# A minibinder against a bacterial SDR family oxidoreductase

The target is a bacterial oxidoreductase of the SDR family.

Target sequence: MIGSNKSAALAYAEKGIRINEVCTGIIDTPMVADMKESEGAAIDELIKLVPIARLGLPGEIASAVRCICSHGAAYVLGHALVVDGGYTIQ

Starting binder sequence: QNFYPFGEPDENGLIGPYLDDEGDLNAFFDEDVSIEKAVKVAKEIKKDYKKLLKIDYKFPINIIIIHHLL

All structures and binding effects described here are predicted by computation, and none is measured in the laboratory.

## The loops at the binder's two ends

Round 1 makes Pro5→Leu in the binder's N-terminal loop, where the proline has no lasting contact with the target. If this substitution were made, binding would be expected to be compromised. Leu5 reaches target Thr24, Ile27 and Ile61, so the contacts do not explain the loss. The starting design remains the parent, the best design so far.

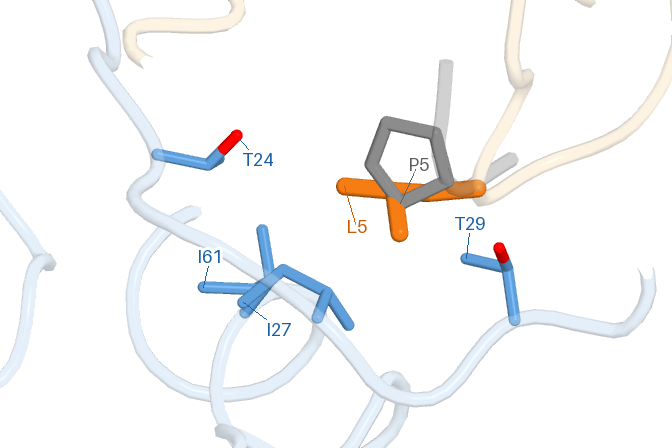
Pro5→Leu beside target Thr24, Ile27, Thr29 and Ile61, with the old side chain gray, the new one orange and target residues blue. The close-ups each come from a single predicted structure, whose polar contacts are dashed; a bond that most other predictions lack is treated as absent in the text.

Round 2 tries Pro5→Leu + Leu70→Met, also replacing the C-terminal leucine that rests on target Ile26. With both made, the binder is predicted to bind worse. Leu5 meets target Ile27 and Ile61, Met70 spreads over target Gly25, Ile26 and Tyr87, and binder Phe3 reaches target Met31. Broader contact again brings no predicted benefit, and the pair is dropped.

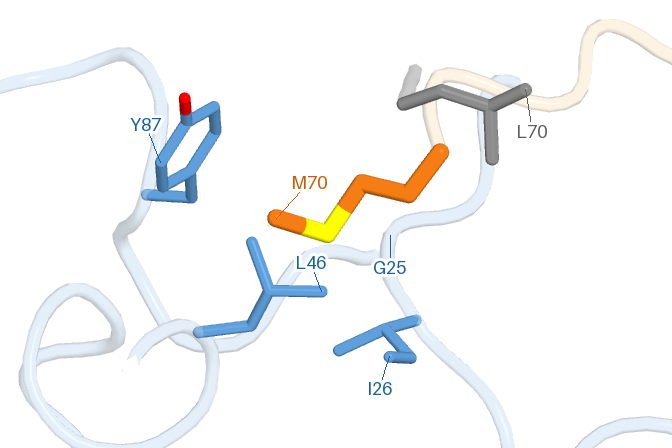
Leu70→Met with target Gly25, Ile26, Leu46 and Tyr87.

Round 3 makes Tyr18→Met + Leu70→Met, pairing the same terminal change with one in the binder's first strand, where Tyr18 has no steady target partner. This variant is predicted to bind more avidly than the parent. Met18 stays off the target, Met70 only grazes target Ile26 and Tyr87, and binder Glu22 gains a hydrogen bond to the backbone of target His71. That bond may help, but neither substitution can be credited alone. Both are carried forward.

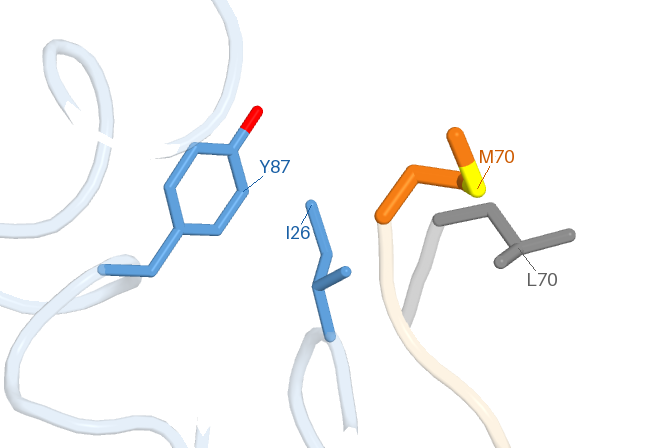
Leu70→Met with target Ile26 and Tyr87.

## The binder's sheet and the patch around target His71

Round 4 tries Phe28→Glu + Leu69→Phe. Phe28, in the binder's second strand, lies against target Val65, while Leu69 contacts target Cys23, Thr24 and Asp84. The resulting binder is a far weaker predicted hit than the parent and is discarded. Glu28 leaves Val65, and Phe69 keeps the backbone bond to Thr24 but leans on target Thr88. The whole binder shifts, and its Glu22 and Asp24 lose their bonds to target His71. Placing a charge at a nonpolar patch is a plausible cause, though the bulkier Phe69 may contribute.

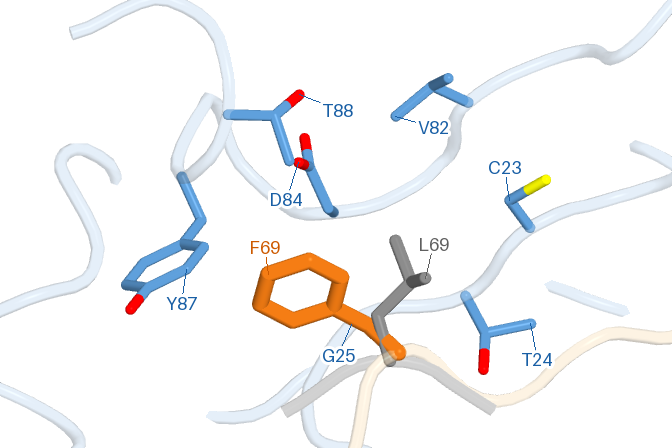
Leu69→Phe among target residues including Cys23, Thr24, Asp84 and Thr88.

Round 5 makes Pro17→Ser at a first-strand binder position with no persistent target contact. Against the parent, it wins on predicted binding, and it is kept. Ser17 also stays clear of the target, so contacts offer no explanation. Serine restores the backbone NH that proline lacks, which may suit the strand better.

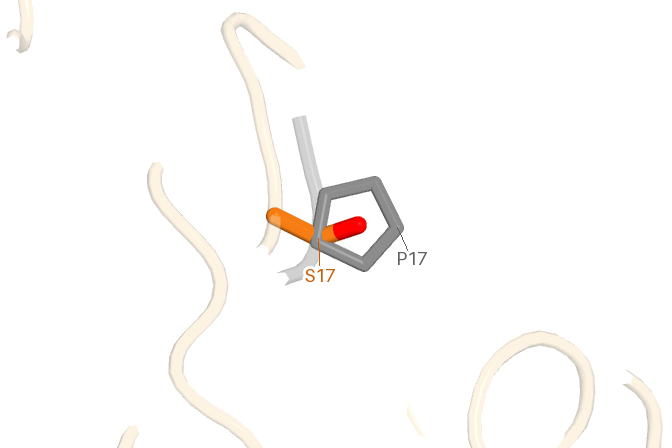
Pro17→Ser, with no target residue near enough to draw.

Round 6 makes Glu22→Ala in a binder loop that leans on target His71. Were this change made, binding would be expected to suffer, so Glu22 stays. Ala22 still touches His71, while binder Leu69 loses target Asp84. The longer, acidic side chain may complement the histidine better than a methyl group does.

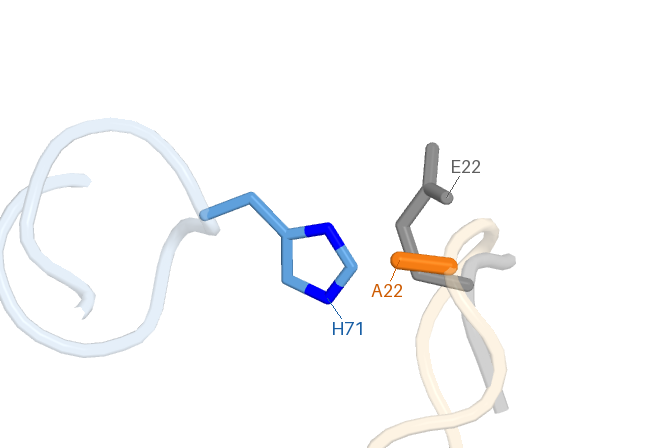
Glu22→Ala beside target His71.

Round 7 tries Asn26→Tyr + His67→Ser. Binder Asn26 touches target Cys69; His67, in the binder's third strand, contacts target Ile2, Glu21 and Cys23 and hydrogen-bonds to Glu21. If both are made, the binder is expected to bind worse, and the parent stands. Ser67 keeps the hydrogen bonds but loses the packing, and binder Asp20 gains a bond to target His71. Tyr26 bonds to the Cys69 backbone as binder Asn62 lets go of it. That exchange may be unfavorable, although the two substitutions are not separated.

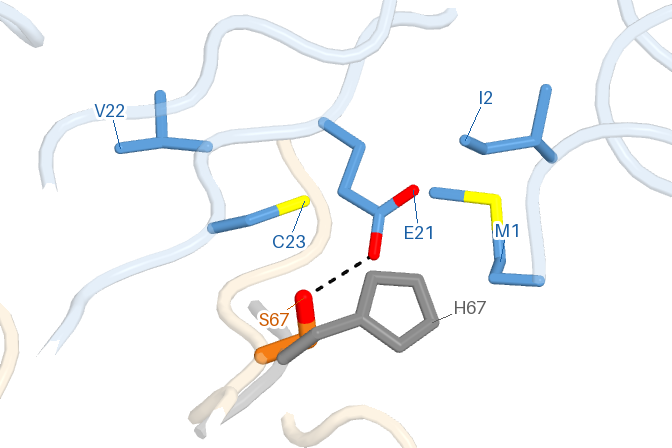
His67→Ser with target Met1, Ile2, Glu21, Val22 and Cys23.

Round 8 makes Asp24→Glu, lengthening a second-strand binder residue that hydrogen-bonds to target His71. The variant is predicted to bind less avidly than the parent and is set aside. Glu24 abandons His71 for a salt bridge with target Arg18. Binder Phe28 gains target Cys69, but Asn62 loses its bond there and Tyr4 leaves target Pro58. With charge unchanged, the shorter reach of aspartate seems to fit this polar network better.

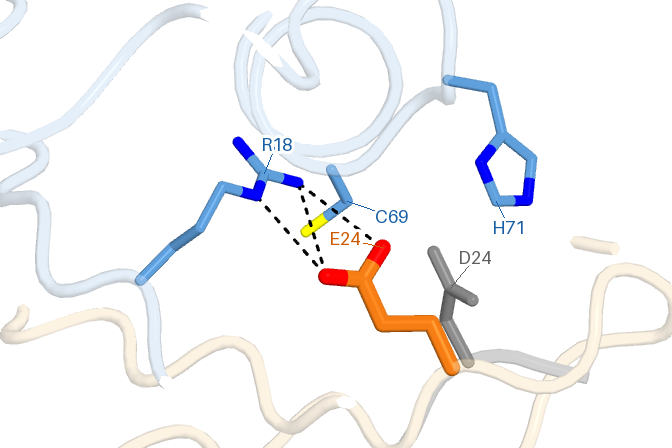
Asp24→Glu with target Arg18, Cys69 and His71.

Round 9 tries Asn62→Thr + His67→Glu in the binder's third strand. Asn62 hydrogen-bonds to target Arg18 and the Cys69 backbone, and His67 to target Glu21. This binder is modelled as a weaker hit than the parent and is not kept. Thr62 touches Cys69 but makes neither bond, Glu67 sits close to the like-charged Glu21, and binder Phe3 loses target Arg66 and Cys69. Lost bonds and repulsion could each contribute.

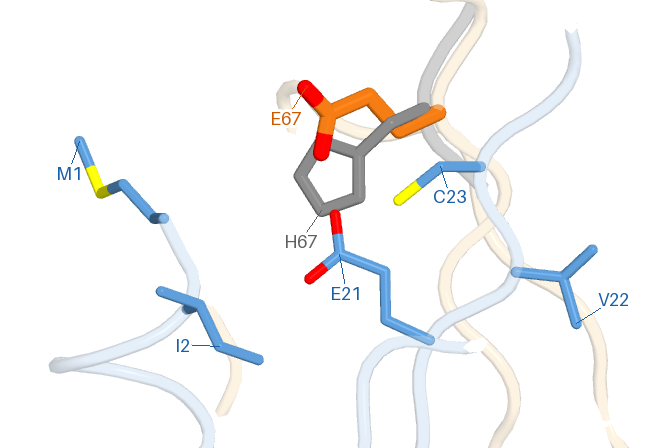
His67→Glu with target Met1, Ile2, Glu21, Val22 and Cys23.

## The target's helix face and neighboring strand

Round 10 returns to Pro5→Leu, in a parent whose proline now touches target Ile61. Against this parent, the substitution is expected to win on binding, and it is carried forward. Leu5 covers Ile61 and Val65 on the target helix. Binder Phe6 gains target Thr24 and binder Glu22 gains target Ser70, while Phe3 leaves target Cys69. Since the same substitution loses earlier, its value appears to depend on context: the intervening changes may position the loop so that leucine fits the nonpolar helix face.

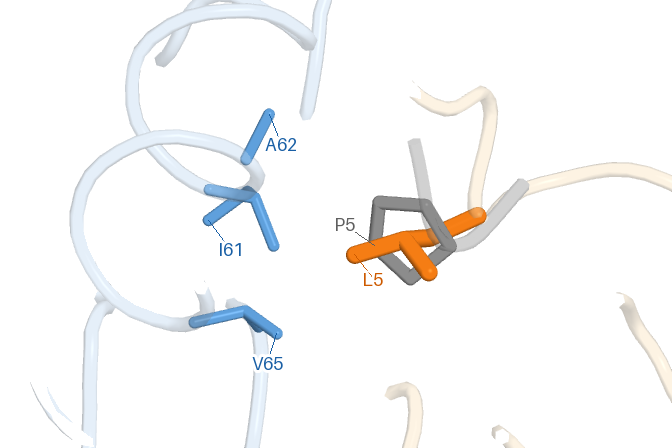
Pro5→Leu with target Ile61, Ala62 and Val65.

Round 11 tries Phe6→Val + His68→Leu. Binder Phe6 nestles among target Thr24, Ile27, Thr29, Pro58 and Ile61, and binder His68 hydrogen-bonds to Thr24. If both were made, predicted binding would be severely compromised, so neither is kept. Val6 holds no steady contact and Leu68 merely brushes Thr24. Binder Glu22 and Ile64 lose contacts too. Valine is probably too small to fill the ring's site, though the missing histidine bond may share the blame.

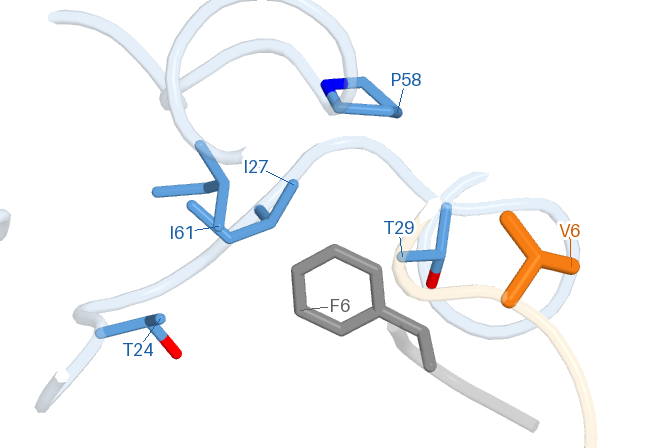
Phe6→Val with target Thr24, Ile27, Thr29, Pro58 and Ile61.

Round 12 makes Ile61→Lys in the binder's third strand, where isoleucine lies against target Ile17 and pairs its backbone with target Gly16 and Arg18. With this change, the binder is predicted to bind far worse, and the parent stands. Lys61 retains only the Arg18 bond, binder Ile63 loses target Ile19, and Glu22 loses its bond to target His71. Removing the nonpolar contact probably loosens this end of the paired strands.

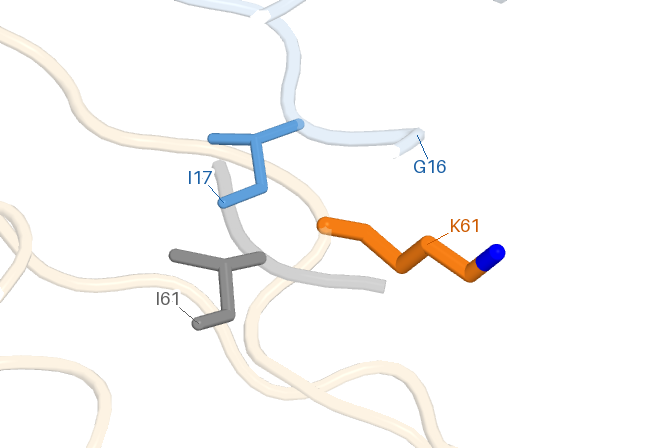
Binder Ile61→Lys with target Gly16 and Ile17.

Round 13 tries Phe28→Leu + Asn62→Phe, replacing the binder's ring on target Val65 and its polar link to target Arg18 and Cys69. The variant is expected to bind far less avidly than the parent and is discarded. No reliable bound arrangement emerges, so new contacts cannot be described. Phenylalanine cannot make asparagine's side-chain hydrogen bonds and may crowd the site, but either substitution could be responsible.

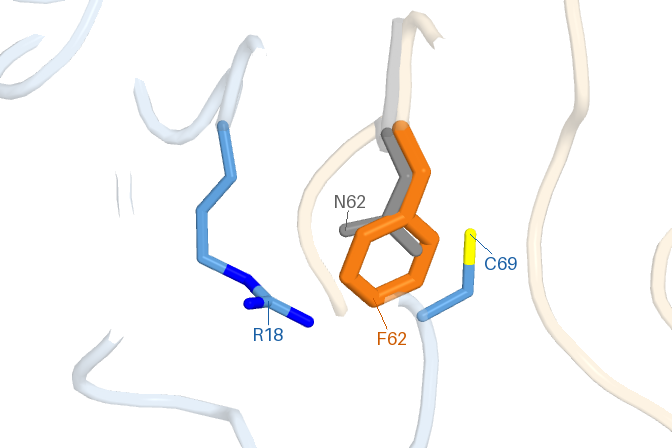
Asn62→Phe with target Arg18 and Cys69.

Round 14 makes Phe3→Leu + Phe28→Tyr + Lys46→Arg. Binder Phe3 lies across target Ala62, Val65 and Arg66, Phe28 touches Val65, and Lys46, in the binder's helix, has no steady target partner. This binder is a stronger predicted hit than the parent and replaces it. Leu3 keeps Ala62 and Val65, Tyr28 keeps Val65, and Arg46 stays off the target. Binder Ile64 now reaches Val65 too, suggesting a snugger nonpolar cluster, though no single substitution can claim the gain.

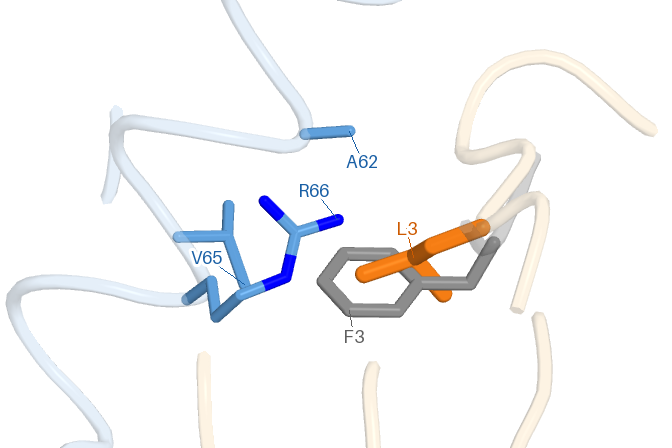
Phe3→Leu with target Ala62, Val65 and Arg66.

Round 15 makes Gln1→Asn at the binder's N-terminus, which skims target Arg66. Against the parent, it roughly ties on computed binding, and it is not adopted. Asn1 has no lasting contact. Binder Asn2 settles on target Pro58, Gly59 and Ala62 while Leu3 and Tyr4 release that helix, so gains and losses may cancel.

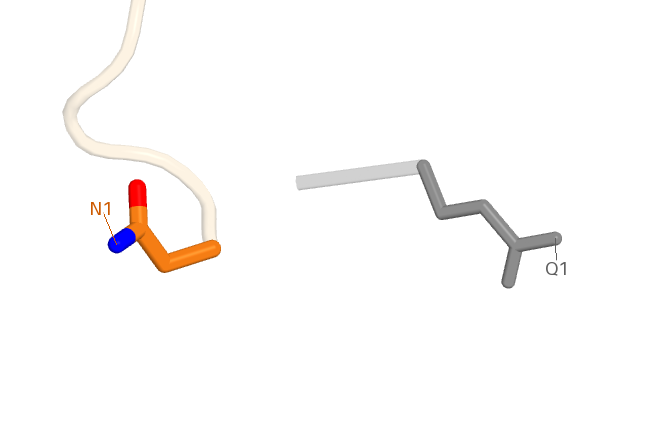
Gln1→Asn, with the old binder laid onto the new pose and no target residue near enough to draw.

## Side chains along the paired strands

Round 16 makes His67→Ala, removing the binder ring that contacts target Ile2, Glu21 and Cys23. If this were done, predicted binding would be about unchanged, and the parent stays. Ala67 loses Ile2 and the hydrogen bond to Glu21, yet still touches Glu21 and Cys23 and pairs with the backbone of target Val22 and Thr24. The ring thus seems dispensable, and the losses in rounds 7 and 9 more likely reflect the particular replacements or their companion substitutions.

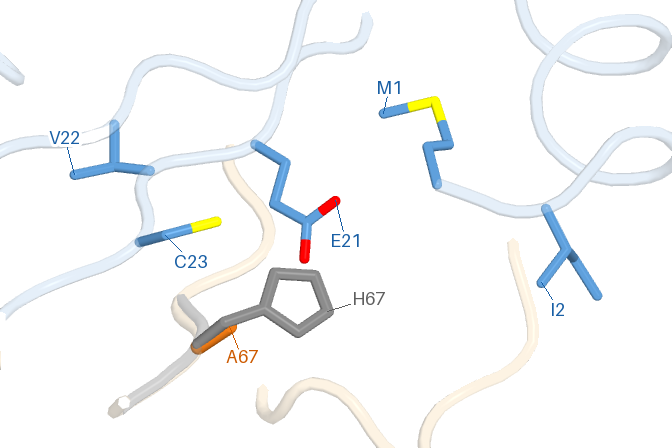
His67→Ala with target Met1, Ile2, Glu21, Val22 and Cys23.

Round 17 makes Leu69→Lys, where the binder's leucine rests on target Cys23 and Thr24. With this substitution, the binder is expected to bind about equally well, and Leu69 is retained. Lys69 keeps a backbone hydrogen bond to Thr24 and stretches over target Gly25, Ile26 and Tyr87. Binder His68 loses its Thr24 bond while Met70 finds target Met35. The tail appears able to trade one surface for another.

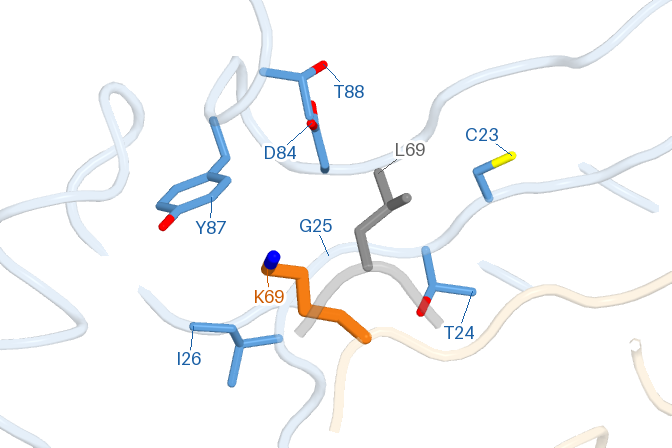
Leu69→Lys among target residues including Thr24, Gly25, Ile26 and Tyr87.

Round 18 makes Ile64→Val, trimming a binder side chain that contacts target Asn20, Val22, Val65 and Cys69. The variant is predicted to bind about as well as the parent, which is kept. Val64 touches target Glu21, Val22 and Val65. Also nonpolar and β-branched, valine probably preserves both the strand's shape and the central packing.

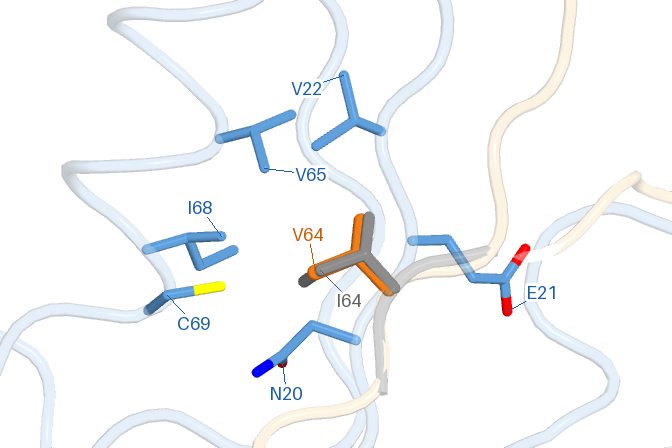
Ile64→Val with target Asn20, Glu21, Val22, Val65, Ile68 and Cys69.

Round 19 makes Ile61→Asn at the binder position that lies against target Ile17. This binder is a weaker predicted hit than the parent and is dropped. Asn61 keeps the backbone bonds to target Gly16 and Arg18 but loses Ile17. Binder Leu5 also leaves target Ile61, and binder Ile64 leaves target Val65. Together with the lysine result, this suggests that backbone pairing here needs support from a nonpolar side chain.

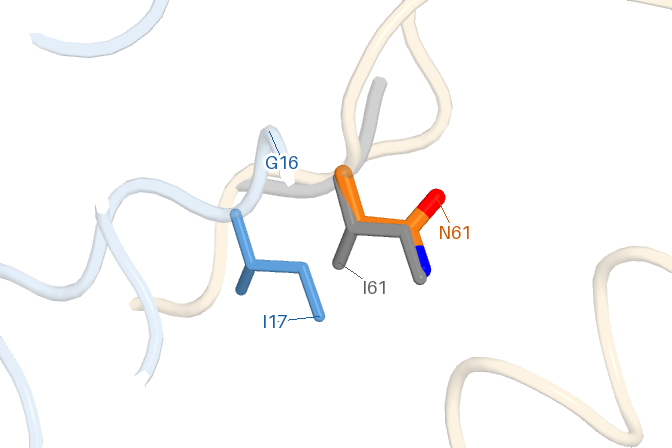
Binder Ile61→Asn with target Gly16 and Ile17.

## The interface as a whole

The best design comes from round 14 and carries Phe3→Leu + Pro5→Leu + Pro17→Ser + Tyr18→Met + Phe28→Tyr + Lys46→Arg + Leu70→Met. It is predicted to bind far better than the starting design, with a confidently modelled interface.

Its sequence: QNLYLFGEPDENGLIGSMLDDEGDLNAYFDEDVSIEKAVKVAKEIRKDYKKLLKIDYKFPINIIIIHHLM

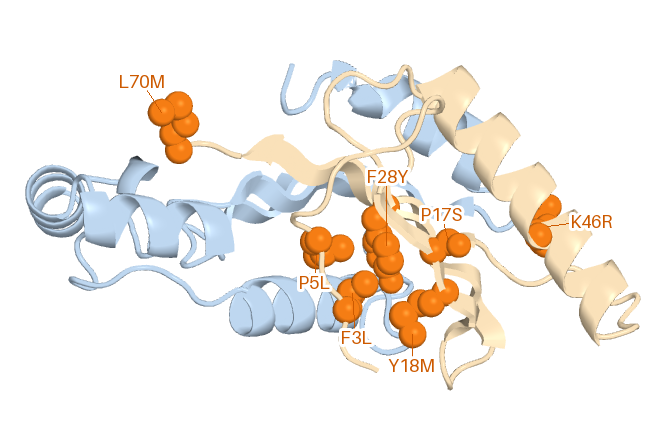
The whole final complex, with the target pale blue, the binder pale orange and side chains that differ from the start as orange spheres.

The predictions favor a binder whose residues 61 to 69 pair backbone to backbone with target Gly16 to Thr24. Binder position 61 needs a nonpolar side chain against target Ile17, and position 64 accepts isoleucine or valine. Alanine at 67 and lysine at 69 are tolerated. Binder Ile63 and Ile65, and the helix residues Ile35 and Val39, add packing but are untested.

Beside the strand, the predictions favor covering the target helix from Pro58 to Val65 with binder leucines at 3 and 5 and aromatic rings at 6 and 28. Leu5 helps only in the later parent, and the evidence for the other three comes from combined substitutions. Around target Arg18, Cys69 and His71, they favor the polar set of binder Glu22, Asp24 and Asn62.

They argue against polar residues at binder position 61, shortening Glu22 and lengthening Asp24. With less certainty, they also argue against acids facing target Val65 or Glu21, a small residue at binder position 6 and a bulky ring at binder position 62.